Q: What is the target, and where is the site?

A: It is the bacterial protein GlcG, approached by an antibody Fv at a mostly helical patch with adjoining loops. Every structure and outcome here is a computed prediction, with nothing measured at the bench.

Q: The target sequence is: MFKLADATTIIDAALTEARVRSLAPLAVAVLDAGGHLIAYKREDGAGIVRFDIAFGKAWGSLGMGFGTRELTERAAKNPTFITILASVSGGRMVPSPGGVLVVDQAGEVIGAVGISGDIGDNDEVCAIVGIERAGFRAAPKGLTD

The starting Fv is: VH: QVQLQESGPGLVKPSETLSLTCTVSGFSLDKSGMHWVRQAPGKGLEWLGVISTDGKPYYNTPFTSRLTISVDTSKNQFSLKLSSVTAADTAVYYCARGDKSGDWHWGQGTLVTVSS VL: EIVLTQSPDFQSVTPKEKVTITCRASQSVLYQQHWYQQKPDQSPKLLIKHASQSVSGIPSRFSGSGSGTDFTLTINSLEAEDAATYYCQQNRSGLMTFGQGTKLEIK

Backbone model:
């Protein structure tokens, strides 16, 4: 069962990794499997759009069933379709790495993490670290990756 | 300008605690984590752990029961303590500063020999 | 734990030849893979970052490629000073690991 304590562990581990890596200030959002926000933290100095981007990365990952690494690759091949999905979803399809599915030991998607603030590759690795430190499997692309 | 220097005893007896200090100068400690890496003679590099400037350490799995990494920001110092050492812990120990670019700054290393 | 396996463990090479060293990760590290050079009695030195990105001050004869689980370091036109041990490293998960190393010697 994915609880607030799990989300807090994910967020804190992700932000600690960001400070170890000297990244720009991050915003980290954790959503449950239904796409509802469980927890959120924003480091001092993160810009005002960062919540919407972080939330959209997590939400879009849940909505599509794969992390935003995969969405980014698909956007490069079919930008028109991804643009339509962004419109249909109200802006919650963010084709940039940093949206990562949270998968339990049984292989079930139980939530998602979205991070914004640095380049997408760095946002993504912080999400992965956060999820793994909480004892879950991270899926930044597909569920078999 | 940026300098990292490991210091500590060169010889430690088995079952005792190995203690090392990394003194850092030439930059602010509030921006990156500090790593410890070791290399046994004739062997490869082995990552031991990292600590952020807020004092949160992360250790490589084999060392979680024996390793303590700490920071004293007022002295620009990072410390390593490895308990219950054996001859297998004989190595050159490096401290290294992490960086966003991936271009870490390494100390020169200090040899620690564990011998009776 | 993510295990990095390098190949070969050792290679004796002639100057000006092309050298290729490979690294295989036990699971995907995306682009969070780096190459280090270590000469005897020296600290490791970063050669290639994020699989294929150049590092300031490193000769252009060094290049990297790959992503995910399979990575390659290439030295075009080997110089005598390139005799060293080369390490693959990953930091995808915050618990970083190094490969076992590849030692290059000059014939």
């Amino acid at each position: 069962m994915f609880k607030l304590a799990d989300a807090t562990t994910i967020i804190d581990a992700a932000l600690t990794e960001a400070r170890v890596r000297s990244l720009a200030p991050l915003a980290v959002a954790v959503l449950d499997a239904g796409g509802h926000l469980i927890a959120y933290k924003r480091e001092d100095g993160a810009g005002i759009v960062r919540f919407d981007i972080a939330f959209g990365k997590a939400w879009g990952s849940l909505g599509m069933g794969f992390g935003t690494r995969e969405l980014t690759e698909r956007a490069a091949k079919n930008p028109t379709f991804i643009t339509i999905l962004a419109s249909v979803s109200g802006g919650r399809m963010v084709p940039s790495p940093g949206g990562v599915l949270v998968v339990d030991q049984a292989g079930e998607v139980i939530g998602a993490v979205g991070i914004s603030g640095d380049i997408g590759d760095n946002d993504e690795v912080c999400a992965i670290v956060g999820i793994e430190r909480a004892g879950f499997r991270a899926a930044p692309k597909g569920l078999t990756d | 300008q940026v300098q990292l220097q490991e210091s500590g005893p060169g010889l430690v007896k088995p079952s005792e605690t190995l203690s090392l200090t990394c003194t850092v100068s030439g930059f602010s400690l509030d921006k990156s984590g500090m790593h410890w890496v070791r290399q046994a003679p004739g062997k490869g590099l082995e990552w031991l752990g990292v600590i952020s400037t807020d004092g949160k350490p992360y250790y490589n799995t084999p060392f979680t029961s024996r390793l303590t990494i700490s920071v004293d920001t007022s002295k620009n110092q990072f410390s390593l303590k490895l308990s219950s050492v054996t001859a297998a812990d004989t190595a050159v120990y490096y401290c290294a500063r992490g960086d966003k670019s991936g271009d870490w700054h390494w100390g020169q290393g200090t040899l620690v020999t564990v011998s009776s | 734990e993510i295990v990095l396996t390098q190949s070969p463990d050792f290679q004796s090479v002639t100057p000006k030849e092309k050298v290729t060293i490979t690294c295989r990760a036990s699971q995907s590290v995306l682009y969070q893979q780096h190459w280090y050079q270590q000469k005897p009695d020296q600290s490791p030195k970063l050669l290639i970052k994020h699989a294929s990105q150049s590092v300031s001050g490193i000769p252009s004869r060094f290049s990297g490629s790959g992503s995910g689980t399979d990575f390659t370091l290439t030295i075009n036109s080997l110089e005598a000073e390139d005799a060293a041990t080369y390490y693959c490293q990953q930091n995808r998960s915050g618990l970083m690991t190094f490969g076992q190393g590849t030692k290059l010697e000059i014939k």

How do they meet?

A: Numbering is sequential along each chain; antibody residues are marked heavy or light, and the rest are the target's. Heavy Val50 rests on Val20, heavy Tyr58 on Thr16 and Arg133, light Leu30 on Pro140, and light Gln32 on Val125. Light Asn91 hydrogen-bonds to Arg21, while heavy Lys100 and light Arg92 form salt bridges.

Q: Heavy Gly98, in CDR-H3, has no steady target contact. What would you expect G98L to do to binding?

A: Probably weaken it. Leucine only grazes Arg21 and Ser22, so it may cost the loop flexibility while burying little.

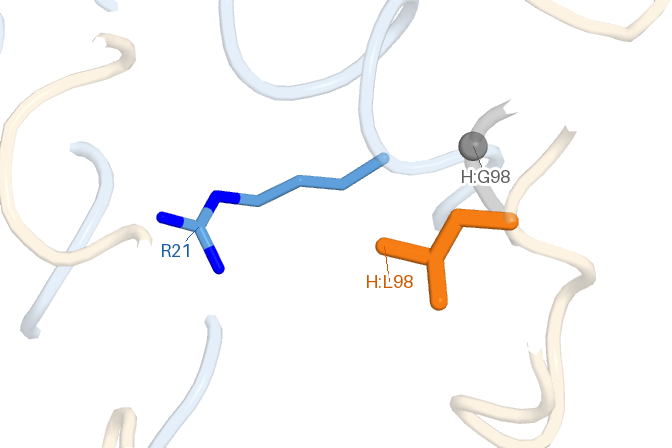
Heavy G98L near Arg21, with the old side chain gray, the new one orange and target residues blue. Here and below, any dashes link polar atoms that lie close in one sampled model; the text goes by what most predictions agree on, which may be fewer bonds.

Q: Heavy Ser32 in CDR-H1 brushes Arg19 and Ser22, and light Gly94 in CDR-L3 brushes Glu17, Val129 and Arg133. Is heavy S32N with light G94V bad news for binding?

A: Yes, predicted binding suffers. No reliable pose emerges. Either larger residue might crowd the interface, but their effects cannot be separated.

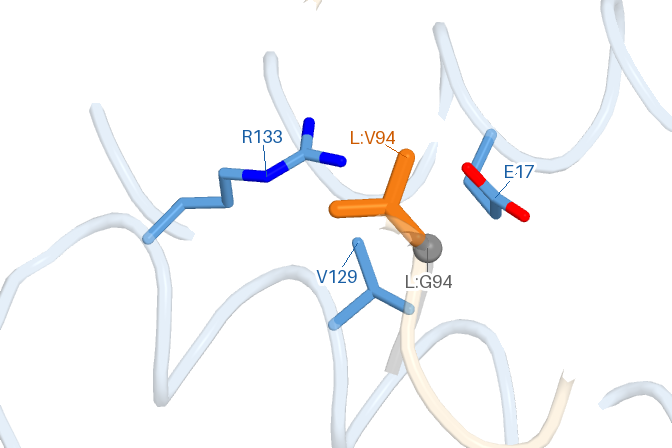
Light G94V overlaid on the earlier pose, with Glu17, Val129 and Arg133.

Q: In CDR-L3, light Arg92 lies against Ile128 and pairs with Glu132, while light Ser93 skims Val129 and Glu132. What's the binding outcome of R92F with S93G?

A: A predicted improvement, and both swaps carry forward. Phenylalanine gives up the salt bridge and covers Ile128 and Val129, while the glycine backbone hydrogen-bonds to Glu17 and Arg133. Light Gly94 gains a backbone bond to Glu17, heavy Thr53 bonds to Arg19, and light Leu30 meets Ile128. The ring plausibly suits this hydrophobic patch while glycine lets the loop approach.

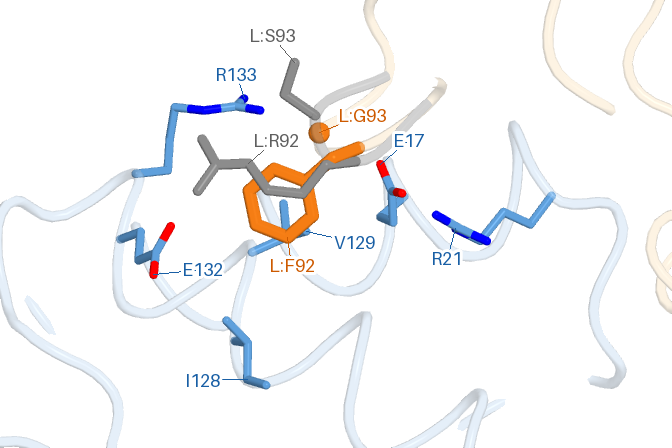
Light R92F and S93G near Glu17, Ile128, Val129 and Arg133, with the old binder overlaid on the new pose.

Q: Heavy Lys31 grazes Ser22, and the light Asn91 backbone bonds to Arg21. What would you expect from heavy K31T with light N91S?

A: Probably weaker binding than the best design so far. Threonine gains a backbone bond to Ser22 and light Tyr31 meets Val125, but the new serine only skims Glu17 and Arg21. Losing the Arg21 bond may outweigh the gains.

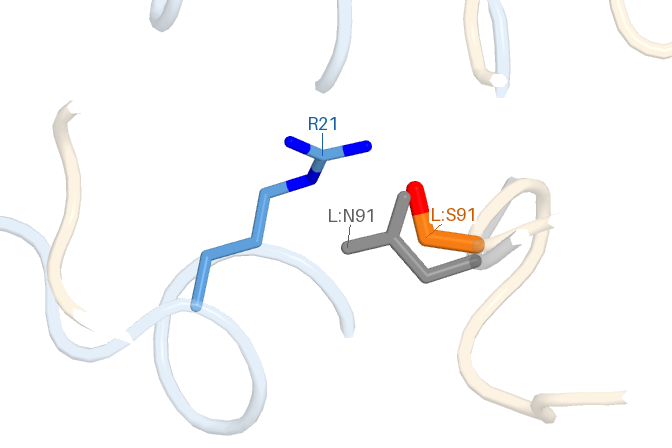
Light N91S beside Arg21.

Q: Heavy Ser32 now makes only faint contact with Ser22. Is S32L bad news?

A: Yes, predicted binding suffers badly. With no dependable pose, contacts cannot explain it. Together with the asparagine step, it suggests this position needs a small residue.

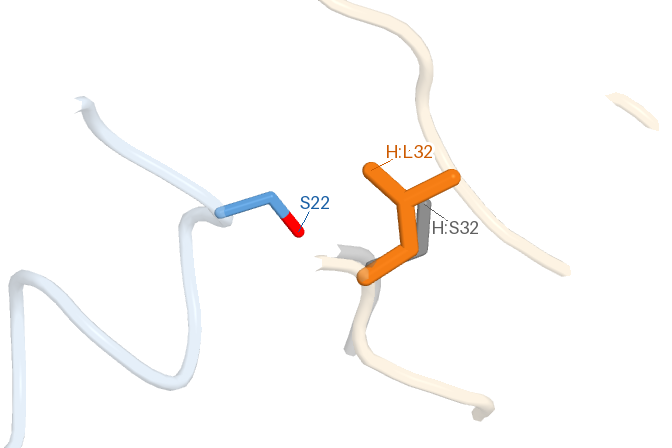
Heavy S32L overlaid on the earlier pose, with Ser22.

Q: Heavy Lys31 brushes Ser22, while light Gln32 in CDR-L1 bonds to Arg21 and rests on Val125. What's the outcome of heavy K31Y with light Q32S?

A: A large predicted reduction, with the antibody's placement uncertain. Serine may be too short to replace glutamine's contacts, though the bulky tyrosine could also be responsible.

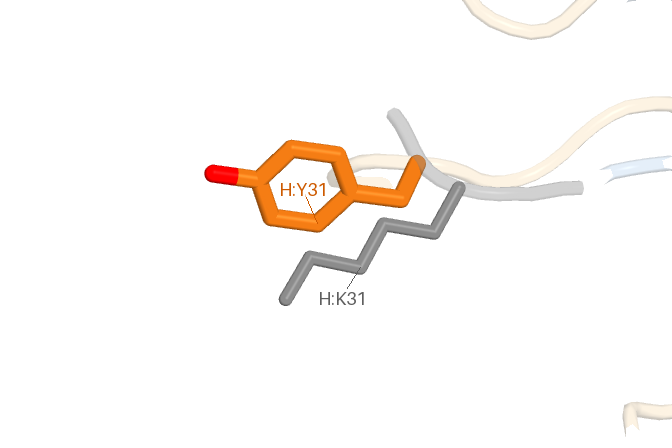
Heavy K31Y overlaid on the earlier pose, with no target residue close enough to draw.

Q: In CDR-H3, heavy Lys100 forms a salt bridge with Asp118, and heavy Gly102 has no steady contact. What should K100S with G102Q do to binding?

A: Probably strengthen it, so both join the best design so far. Serine sits lightly against Arg21, Ser22, Leu23, Asp118 and Asn122, while glutamine finds no steady partner. Heavy Tyr58 reaches Arg19, and light Phe92 reaches Val125. Shedding the long lysine may let the surfaces settle together, though neither swap is isolated.

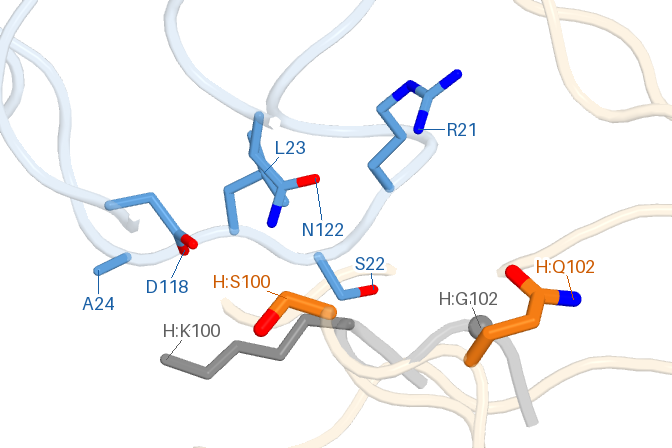
Heavy K100S and G102Q, with Arg21, Ser22, Leu23, Asp118 and Asn122.

Q: Heavy Ser52 in CDR-H2 touches Arg19 and bonds to its backbone, and light Phe92 covers Val125, Ile128 and Val129. Is heavy S52P with light F92M bad news?

A: Yes, binding is expected to suffer. Proline still touches Arg19 but cannot donate a hydrogen bond, and methionine keeps only Ile128 and Val129. Arg19 also loses its bond with heavy Thr53 and its packing with heavy Tyr58. A disturbed CDR-H2, the missing ring or both may be the cause.

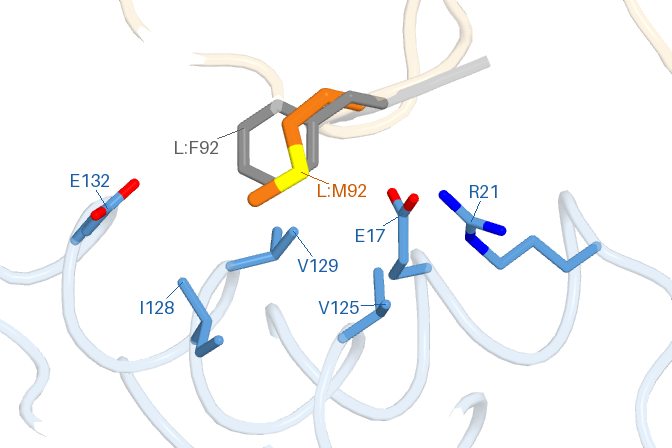
Light F92M near Val125, Ile128 and Val129.

Q: Heavy Val50 rests on Val20, and light Phe92 covers that same hydrophobic patch. What's the outcome of heavy V50I with light F92N?

A: A large computed reduction, without a trustworthy pose. Polar asparagine seems poorly matched to the patch, and isoleucine might crowd Val20.

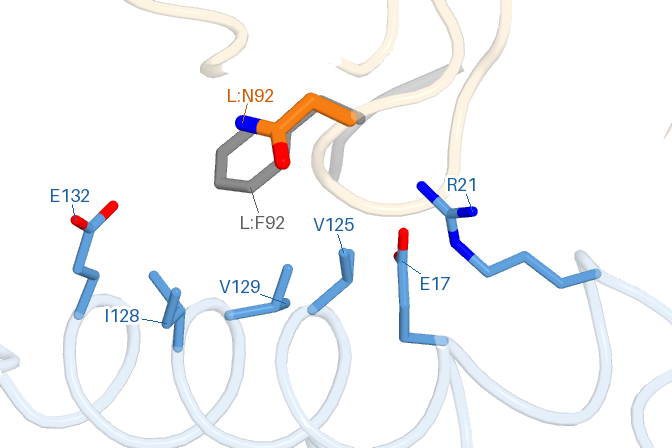
Light F92N overlaid on the earlier pose, near Val125, Ile128 and Val129.

Q: Heavy Gly33 in CDR-H1 just reaches Ser22. What would you expect G33A to do?

A: Probably strengthen binding, and the swap is kept. Alanine nestles against Val20 and makes a backbone bond to Ser22. Heavy Ser52 also meets Val20, and heavy Thr53 gains bonds to the Arg19 backbone, although heavy Tyr58 leaves Arg19. The methyl likely fills a small gap and steadies the loop.

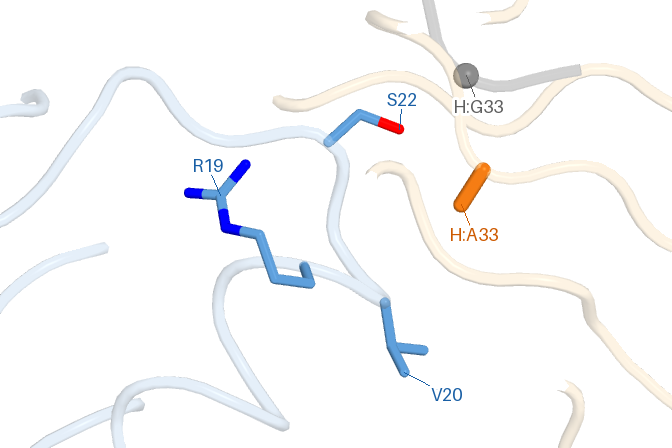
Heavy G33A with Arg19, Val20 and Ser22.

Q: Heavy Ser100 now lies against Leu23, with a backbone bond to Asn122. Is S100Y bad news?

A: Yes, modelled binding drops. Tyrosine keeps the Leu23 contact but loses the bond, perhaps because its bulk holds the backbone away.

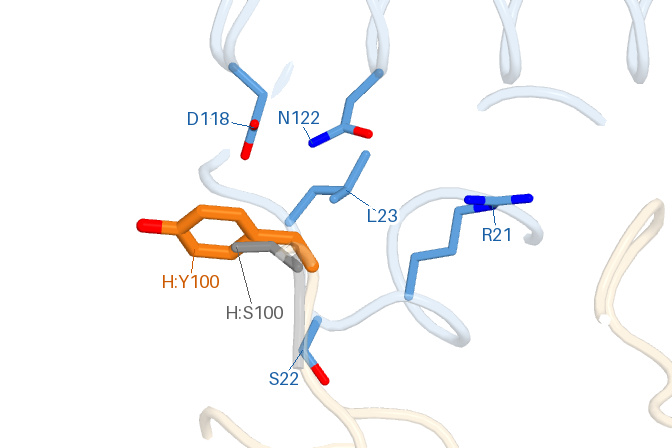
Heavy S100Y near Leu23, Asp118 and Asn122.

Q: Heavy Leu29 has no steady contact, and heavy Ser52 rests on Arg19 and Val20. What's the outcome of L29V with S52G?

A: No meaningful predicted shift, so neither is kept. Valine also lacks a steady contact, and glycine only skims Arg19 and Val20. A new backbone bond from heavy Gly98 to Ser22 may offset the lost packing.

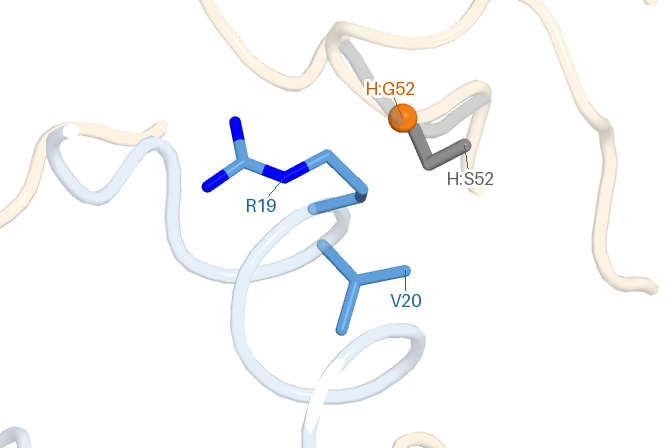
Heavy S52G with Arg19 and Val20.

Q: Light Phe92 now covers Ile128 and Val129. What should F92Y do to binding, if anything?

A: Probably nothing, and phenylalanine stays. Tyrosine keeps Val129 and hydrogen-bonds to Glu132, while light Gln32 settles against Arg21. These gains seem to balance the packing lost at Ile128.

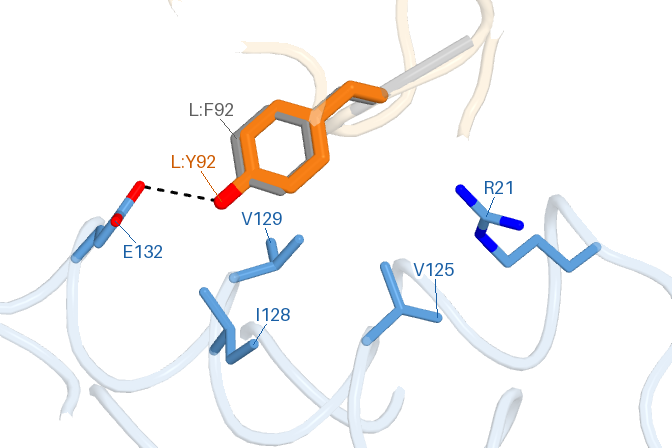
Light F92Y near Ile128, Val129 and Glu132.

Q: The light Gly93 backbone bonds to Glu17. Is G93R bad news?

A: Yes, predicted binding suffers. Arginine forms a salt bridge with Glu132, but neither it nor light Gly94 bonds to Glu17. That close backbone approach appears more valuable than the charge pair.

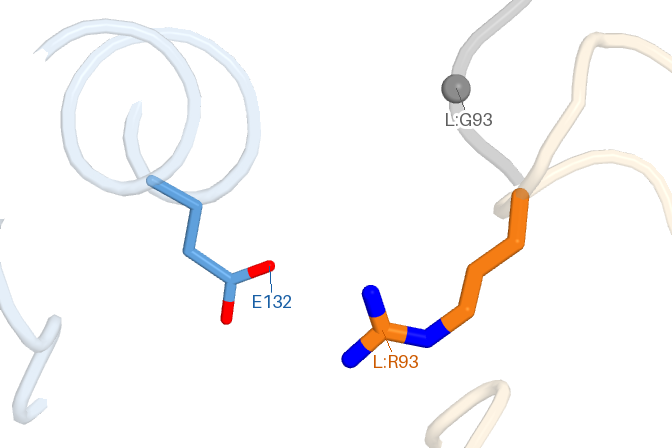
Light G93R with Glu132, the old binder overlaid on the new pose.

Q: Heavy Tyr58 lies on Thr16 and Val20, and light Phe92 on Ile128 and Val129. What's the outcome of heavy Y58W with light F92W?

A: A predicted reduction. Light Trp92 adds Val125, but heavy Trp58 keeps only Thr16, and heavy Thr53 loses a bond to the Arg19 backbone. Either larger ring may be shifting the fit of CDR-H2.

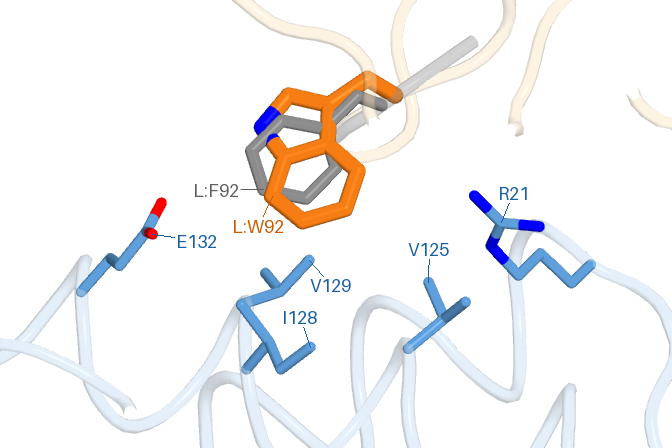
Light F92W near Val125, Ile128 and Val129.

Q: Heavy Thr53 bonds to Arg19's backbone and side chain and touches Ser22, while light Gly93 bonds to Glu17. What would you expect from heavy T53Y with light G93N?

A: Probably much weaker binding. Tyrosine merely leans on Arg19, and asparagine bonds to Arg133 instead of Glu17. Heavy Ser52 loses Val20 and heavy Asp54 loses Arg19, though heavy Gly98 gains a backbone bond to Ser22. Disrupting both hydrogen-bond networks likely explains the drop.

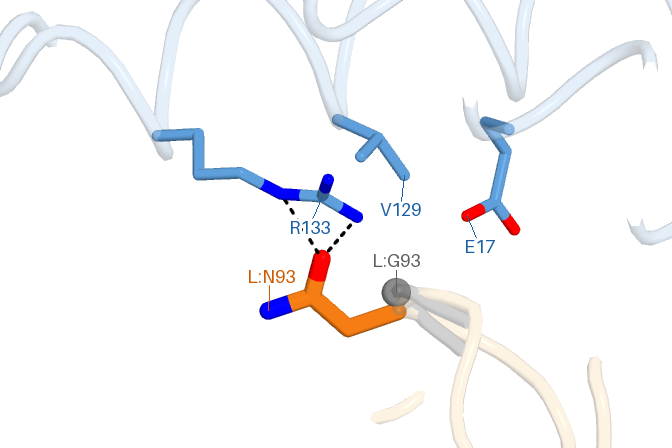
Light G93N with Glu17, Val129 and Arg133.

Q: Heavy Asp99 in CDR-H3 brushes Arg21 and Ser22. Is D99G bad news?

A: No, the prediction is neutral, and the swap is not kept. Glycine still grazes Arg21, suggesting the aspartate contributes little.

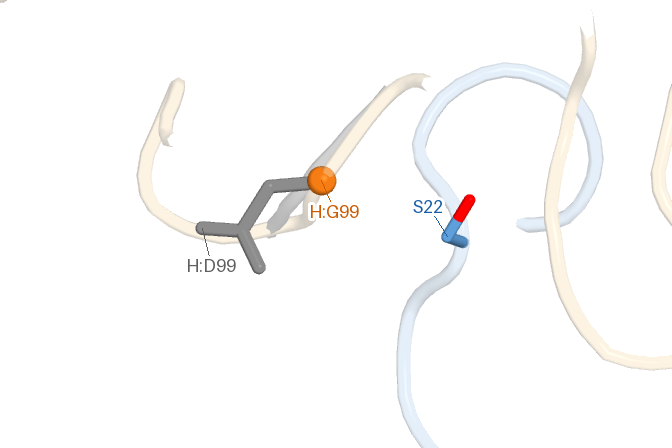
Heavy D99G beside Ser22.

Q: Which design is best overall?

A: The one carrying heavy G33A, K100S and G102Q with light R92F and S93G. It is predicted to bind far better than the start, with a confidently modelled interface.

Its sequence is: VH: QVQLQESGPGLVKPSETLSLTCTVSGFSLDKSAMHWVRQAPGKGLEWLGVISTDGKPYYNTPFTSRLTISVDTSKNQFSLKLSSVTAADTAVYYCARGDSSQDWHWGQGTLVTVSS VL: EIVLTQSPDFQSVTPKEKVTITCRASQSVLYQQHWYQQKPDQSPKLLIKHASQSVSGIPSRFSGSGSGTDFTLTINSLEAEDAATYYCQQNFGGLMTFGQGTKLEIK

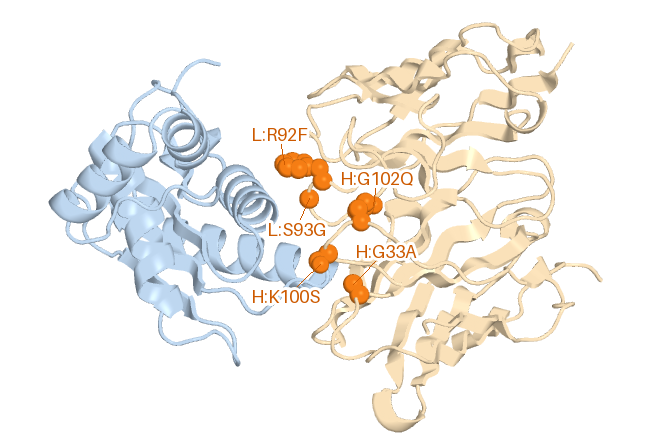
The final complex, with the target pale blue, the binder pale orange and side chains that differ from the start as orange spheres.

Q: What does this target want from a binder?

A: The predictions favor a close fit rich in backbone hydrogen bonds, beside an aromatic contact. Along Arg19, Val20 and Ser22, that means compact heavy Ala33 and Ser52 and hydrogen-bonding heavy Thr53, flanked by heavy Asp54 and Tyr58. Small heavy Ser100 suits Leu23 and Asn122.

They favor phenylalanine or tyrosine at light 92 for the Ile128 and Val129 patch, with hydrophobic light Leu30 alongside. Light Gly93 and Gly94 offer their backbones to Glu17, while polar light Gln32 and the light Asn91 backbone hold Arg21.

They disfavor bulk at heavy 32, 98 and 100 and at light 93, and a salt bridge gained at the expense of backbone bonds.